Substitutions in a minibinder against rhamnogalacturonan acetylesterase RhgT

The target is the rhamnogalacturonan acetylesterase RhgT from Bacillota.

Target sequence: MNIYLAGDSIVQNYTEEEFIAGWGQFLPRFFKSDVNVFNYAKGGRSSRLFINEGRFEEIDRHIQSGDYLFIEFCHNDDDSKDYKSMFNRQTPLGVPDESGRFPVIAGVKMLKNYIPPEYIEDLNNDDSITDKQAVLNSVLAINQSYPYDTYYPYSKDASMGSYKWFIKQFIDMARKHDAVPVLVTAPARTFFNDDGTIMDAPGCHGGNNFSYIRAMRQIGEETGTPVLDLFSYSVELFEKIGHDNIHRYTSIKKGINKGKWPDDFLKELAKPETVSENTHFNKDGAMLITEGLVELILKSKNPQLCELQSSLLHNVL

Starting binder sequence: MSLLEDVIILDLDVYVKFRKVGRKLKRIGSPEAKKALQILAKIYKEVNKEFSELEEEVKKIIKKRR

Here is the predicted structure of the unmutated complex.
């Protein structure tokens, strides 16, 4: 049995020398020695970029009947903060229906050297960009790095592909090989509201009641795919640890502008507490999250996870 | 965790405690609390400088041991 991991910086393998760690690097410690974990996760990847970059195809060529595919994407799919990120990473949710269900809208393929006309139009109309040719050259270099024709990466809405559709591509690929897809909701980013609860906003779980997390749960339900709700586990864990102690588990860099005293301390103090938090984990944090994921596997009643559960190292239950 | 990671966590522990006291003083907002907050900011400036120096020295220790 092989386990394949598709994900981002939250899942990625890091070195022992690095202060950052991903939960995928500790996952093998919990399985029997005949289980191989192949971690394809890479920092900065959304579900669409993971496909466009060819990492999806590498899994597709190796995954076999009886294998597992773990799928965790959220934080980069929600990223609409910069022009380059919009082109490369974002996967819009689309407009939900009356029951609050996000649409499954198929992605549109284009030639890898093709630049969308709507991107060119928006770039030309953006007076905040002083060197438009340098931005365009950067985008061309990224497109040239792709091995294949890419899914349309630049739309202000989901008309050229929705988040749920891109997640569904991973589900369909695993099932094509008689492998088992497993959706893992992303661990919460450690931004706290003033009342000590985990923050929700555009660019931080999606806003509108954690819309990217809800969308992943929806596509799991709609396709009969197991969902390991690591998000909900992490919210409970992080709110219990609390804002004053969470830095012990994150890869936080202070982020304080140290060059301006005393005004720099007072300026940092004026910021909402949510601005000083981190998305990424240190080794202790990643281990806690990995342990949470293993607990979710152990407690699952989904029969699709029976062989996965049997492959865990024996514990007195 | 490495020695450097432990020192970084210690630096962050101290920062978090300074922020907690600072927020309480800011919430009070009296002239006396504002004076205390300025004093707190001056103290933290020196602590932050010393932690930065400590982190650089620890990096040298780790590099020599490799």
């Amino acid at each position: 049995m092989n386990i394949y991991l598709a994900g981002d910086s939250i899942v990625q393998n890091y070195t022992e020398e690095e202060f950052i760690a991903g939960w995928g690097q500790f996952l093998p410690r919990f399985f029997k020695s005949d289980v191989n974990v192949f971690n394809y996760a890479k920092g900065g990847r959304s579900s669409r970029l993971f496909i466009n970059e060819g990492r999806f195809e590498e899994i597709d060529r190796h995954i076999q009947s009886g294998d597992y595919l773990f799928i965790e994407f959220c934080h980069n799919d929600d990223d609409s903060k910069d022009y380059k990120s919009m082109f490369n990473r974002q996967t819009p949710l689309g407009v939900p229906d009356e029951s609050g269900r996000f649409p499954v809208i198929a992605g549109v393929k284009m030639l890898k050297n093709y630049i969308p006309p709507e991107y060119i139009e928006d770039l030309n109309n953006d007076d905040s960009i002083t060197d438009k040719q340098a931005v365009l050259n950067s985008v061309l270099a990224i497109n040239q790095s792709y091995p294949y024709d890419t899914y349309y990466p630049y739309s202000k809405d989901a008309s050229m592909g929705s988040y749920k559709w891109f997640i569904k591509q991973f589900i369909d690929m695993a099932r094509k090989h008689d492998a088992v897809p497993v959706l893992v909701t992303a661990p919460a980013r450690t931004f706290f509201n003033d009342d000590g609860t985990i923050m929700d906003a555009p660019g931080c779980h999606g806003g509108n009641n954690f819309s990217y997390i809800r969308a992943m749960r929806q596509i799991g339900e709609e396709t009969g795919t197991p969902v390991l709700d690591l998000f909900s586990y992490s919210v409970e864990l992080f709110e219990k640890i609390g804002h004053d102690n969470i830095h012990r588990y994150t890869s936080i860099k202070k982020g304080i502008n140290k060059g301006k005293w005393p005004d720099d301390f007072l300026k940092e103090l004026a910021k909402p507490e949510t601005v000083s938090e981190n998305t990424h984990f240190n080794k202790d944090g990643a281990m806690l999250i990995t342990e949470g994921l293993v607990e979710l596997i152990l407690k699952s009643k989904n029969p699709q996870l029976c062989e996965l559960q049997s492959s865990l190292l024996h514990n007195v239950l | 965790m490495s020695l450097l990671e432990d020192v970084i966590i210690l630096d962050l522990d101290v920062y978090v405690k300074f922020r907690k006291v600072g927020r309480k003083l800011k919430r009070i907002g009296s002239p006396e609390a504002k004076k205390a907050l300025q004093i707190l900011a001056k103290i933290y400036k020196e602590v932050n400088k010393e932690f930065s120096e400590l982190e650089e020295e620890v990096k040298k220790i780790i590099k020599k041991r490799r």

All structures here are computed, and whether a substitution strengthens, weakens or preserves binding is likewise a prediction, not a measurement.

Following K45R and R66E, the binder is predicted to bind about as strongly as before. The starting design has no reliable placement on the target, and neither R45 in the binder's second helix nor E66 at its C-terminus finds a lasting contact. The template, meaning the best design so far, remains the starting sequence.

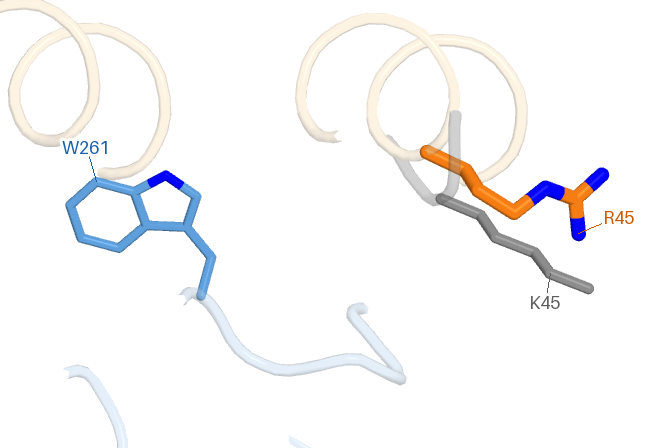
K45R near target W261, with the old side chain in gray, the new one in orange and the target in blue. Each close-up shows one of several predicted models, with close polar atoms joined by dashes; some don't hold up in repeat predictions, and the text doesn't count them.

Set against the template, mutant E5D is predicted to match it. This substitution shortens an acidic side chain in the binder's first helix while keeping its charge. The docking is uncertain with either residue, so there are no contacts to interpret, and the template is unchanged.

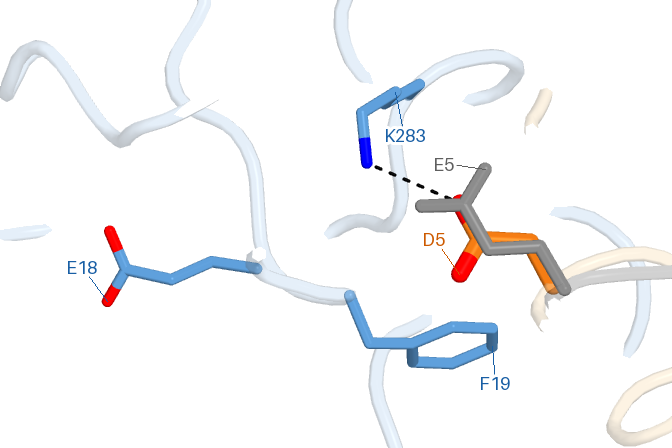
E5D with target E18, F19 and K283.

What D11R does is greatly boost predicted binding. Where the binder previously had no settled position, R11 in its first helix now rests against the target's W261. Arginine has a long side chain and a flat, positively charged tip, both suited to lying on an aromatic ring. Replacing a negative charge may also help near this acidic stretch of the target. The mutant becomes the template.

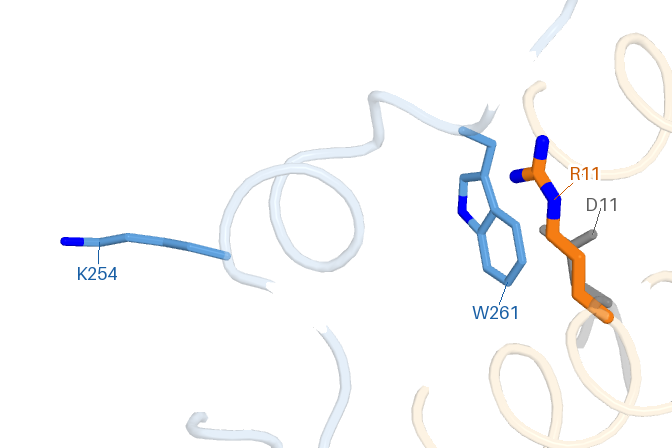
D11R with target K254 and W261.

With E5D made on this new template, the binder is expected to bind about as strongly as before. Both glutamate and aspartate lie against the target's F19 and form a salt bridge with its K283, suggesting that either length delivers the charge adequately. Binder M1 also picks up contact with K283, to no clear benefit. The substitution is not kept.

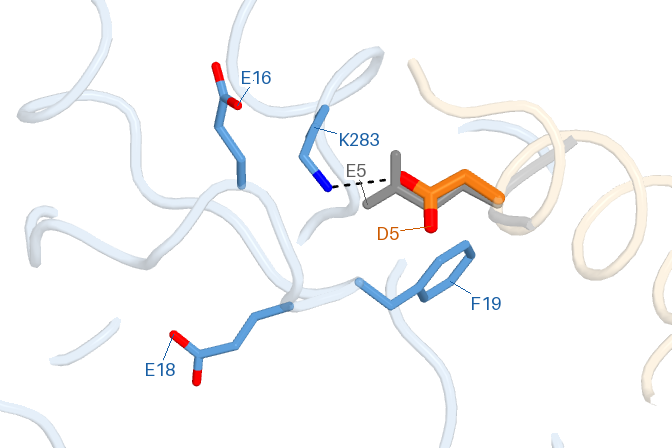
E5D with target E16, E18, F19 and K283.

The mutant combining E5D and Y44F outperforms the template in the predictions. D5 preserves the contacts of E5. In the second helix, Y44 touched the target's P262, D263 and F265 and hydrogen-bonded to the P262 backbone. F44, lacking the hydroxyl, keeps only D263 and F265. Binder Y15 now takes over the bond to P262, giving up one to target E268, and binder I8 reaches target W261.

Since E5D alone made little difference on the same template, Y44F is the likely source of the gain, perhaps by letting neighboring side chains settle differently. Both substitutions are carried forward.

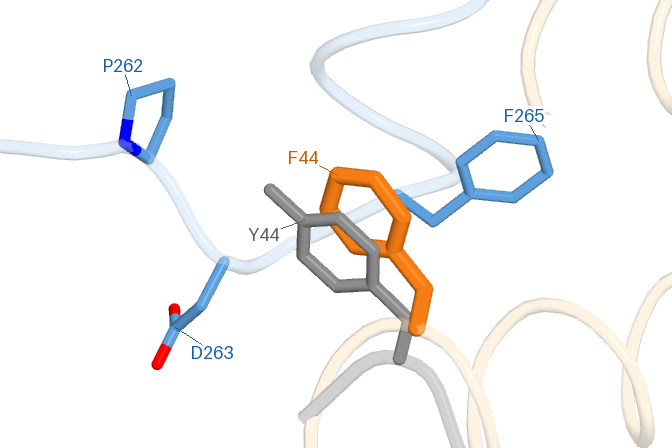
Y44F with target P262, D263 and F265.

What F18P and K26E do together is sharply reduce predicted binding. In the template's first helix, F18 sits against the target's F265 and K26 grazes its L269, whereas the mutant cannot be docked with confidence. Proline removes an aromatic contact and cannot donate the backbone hydrogen bond a helix needs, making it a plausible cause, though the charge reversal may contribute. Both are discarded.

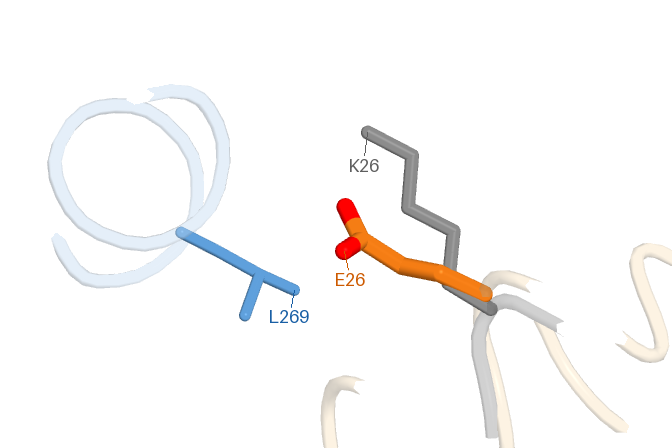
K26E near target L269, with the mutant laid onto the earlier design's pose.

After G22P and L40M, the binder is again predicted to bind much more weakly. G22 in the first helix only brushed the target's F265 and L269, and P22 makes fuller contact with both. In the second helix, M40 meets F265 just as L40 did. However, binder R19 loses its backbone hydrogen bond to target E268 and its contact with E273. A proline distorting the helix could explain this, but the two substitutions are not separated. The template stands.

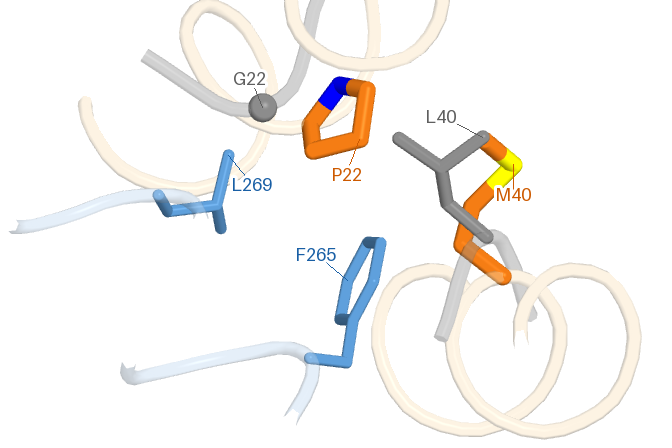
G22P and L40M with target F265 and L269.

Mutant I9Q is predicted to underperform the template. I9 in the first helix lay against the target's F19 and R248. Glutamine retains R248 and adds a hydrogen bond to target N282, but loses F19, while binder I8, L12 and Y15 all lose touch with target W261. The new polar bond seems a poor trade for nonpolar packing, and I9 stays.

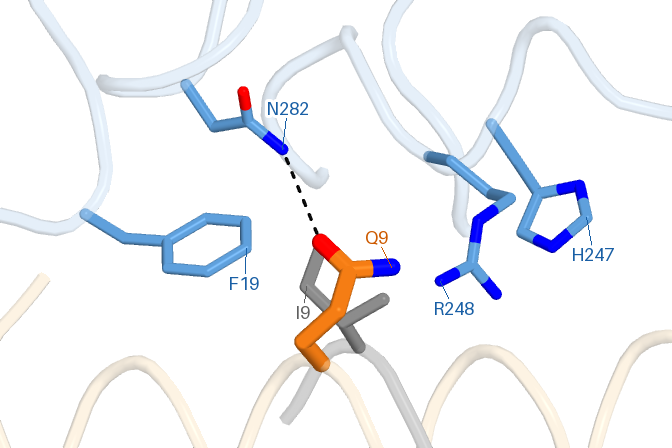
I9Q with target F19, H247, R248 and N282.

What A41M does is lower predicted binding. The small alanine in the second helix touched the target's F265, and methionine reaches L266 as well. Meanwhile binder I8 and Y15 come away from target W261, and Y15 swaps its hydrogen bond from target P262 to E268. The extra bulk may shift the binder out of a snug fit, so added contact at one position need not help overall. A41 is retained.

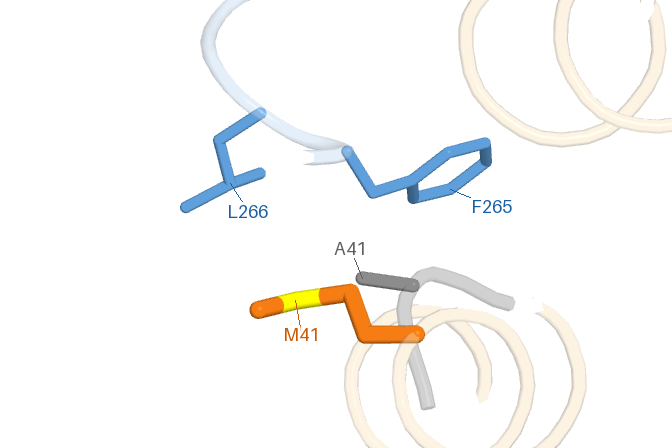
A41M with target F265 and L266.

Following I9M, V16L and R19I, all in the first helix, the binder is predicted to bind more strongly. M9 keeps the target's F19 and R248. L16 keeps target H247 and extends to T274. R19 hydrogen-bonded to the backbone of target E268, K271 and P272 and touched E273, and I19 exchanges all of this for contact with L269.

Better nonpolar coverage is a reasonable explanation, though no single substitution can be credited. Binder Y15 also switches from target P262 to E268, as it did with A41M, so that switch alone does not signal a gain or a loss. This mutant becomes the template.

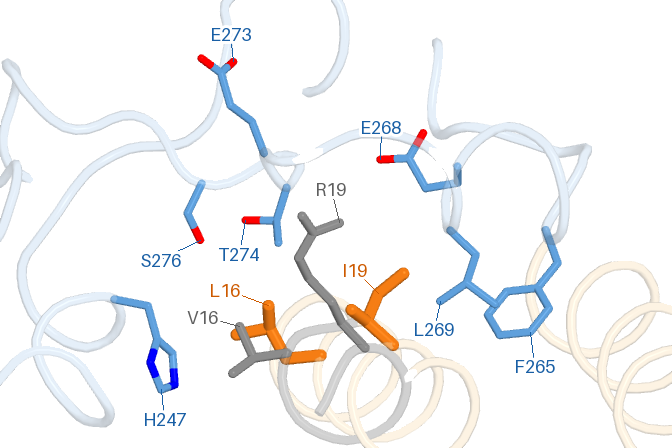
R19I and V16L with target H247, F265, E268, L269, E273, T274 and S276.

Compared with the template, mutant F44E falls far short in predicted binding. F44 lay against the target's D263 and F265, and with glutamate the binder no longer has a dependable placement. The substitution removes a ring from the nonpolar patch and would put a negative charge beside D263, both probably costly. F44 stays.

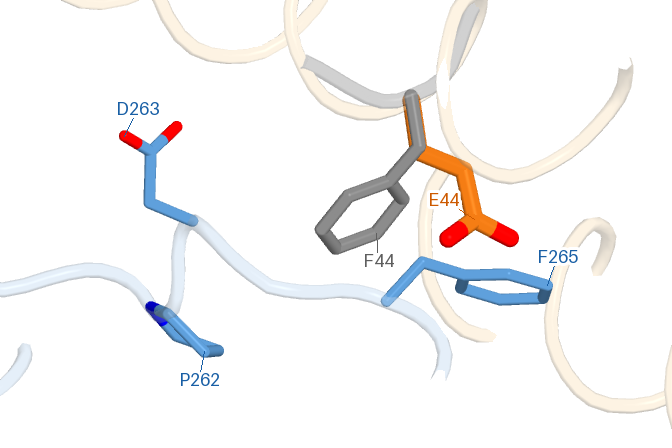
F44E with target P262, D263 and F265, with the mutant laid onto the earlier design's pose.

What E53K does is leave predicted binding about where it was. Neither residue at this position in the second helix engages the target consistently, which probably explains why reversing the charge matters little. Binder I19 loses its contact with target L269 without an evident penalty. The template is unchanged.

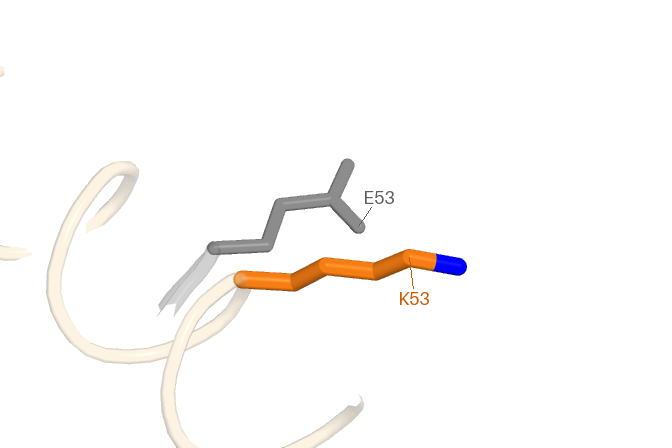
E53K, with no target residue close enough to be drawn.

With L12F, Y15V and I62T, the binder is expected to bind far more weakly. L12 fitted against the target's H247, I252 and W261. The larger F12 keeps the first two but trades W261 for V275 and S276. V15 still touches target W261 and V275, but loses tyrosine's contact with T274 and its hydrogen bonds to E268 and the V275 backbone. Position 62 has no lasting target contact with either residue. The two central substitutions are therefore the likelier culprits, in unknown proportion, and none of the three is kept.

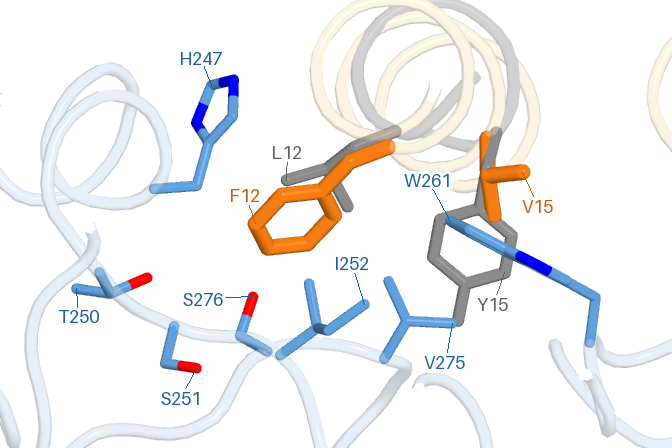
L12F and Y15V with target H247, T250, S251, I252, W261, V275 and S276.

The mutant carrying D5E and I19K is predicted to underperform the template by a wide margin. E5 retains the contacts with the target's F19 and K283. K19 leaves target L269 to lie against E268 and form a salt bridge with E273, while binder L12 loses target I252 and binder Y15 loses its bond to the V275 backbone. Glutamate and aspartate were interchangeable at position 5 earlier, so suspicion falls on I19K. Earlier templates accommodated arginine there, so the trouble may be disturbed neighboring contacts more than charge itself. Both substitutions are dropped.

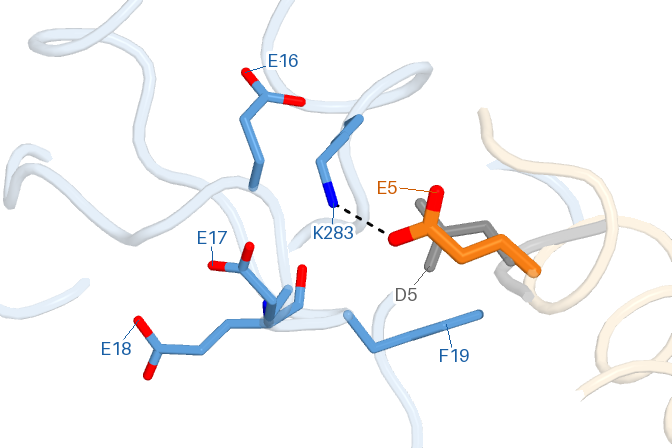
D5E with target E16, E17, E18, F19 and K283.

The best design is thus the mutant that introduced I9M, V16L and R19I, which also carries E5D, D11R and Y44F. It has a confidently modelled interface and is predicted to bind far better than the starting design.

Final binder sequence: MSLLDDVIMLRLDVYLKFIKVGRKLKRIGSPEAKKALQILAKIFKEVNKEFSELEEEVKKIIKKRR

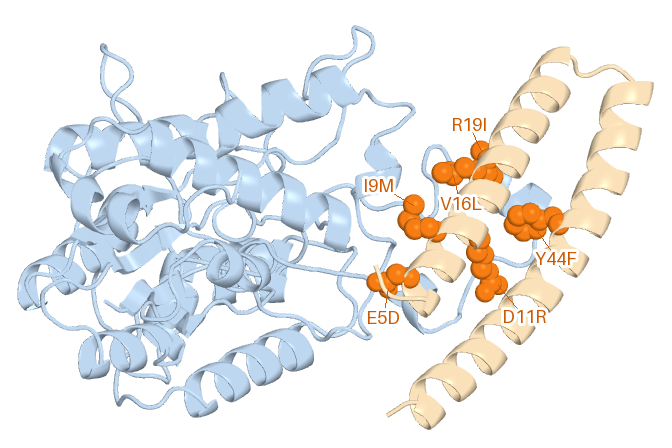
The final complex, with the target in pale blue, the binder in pale orange and the side chains that differ from the start as orange spheres.

For this target, the predictions favor a largely nonpolar binder face built around three of the target's aromatic residues. At target W261, they favor binder R11, the clearest single gain, alongside L12 and Y15, whose hydrogen bonds tie it to the target. At target F265, they favor aromatic rings at binder positions 18 and 44, with L40 and a small residue at 41. At target F19, they favor nonpolar side chains at binder positions 8 and 9, beside either acidic residue at 5 to pair with target K283. Binder L16 and I19 extend this face to target H247, T274 and L269. In the model, binder D13, N48 and R66 add polar links to target H247, P262 and E17, though their individual value is untested.

The predictions disfavor glutamate at binder position 44, glutamine at 9 and methionine at 41. On the less direct evidence of combined substitutions, they also argue against prolines within the first helix, lysine at 19, and enlarging L12 while shrinking Y15.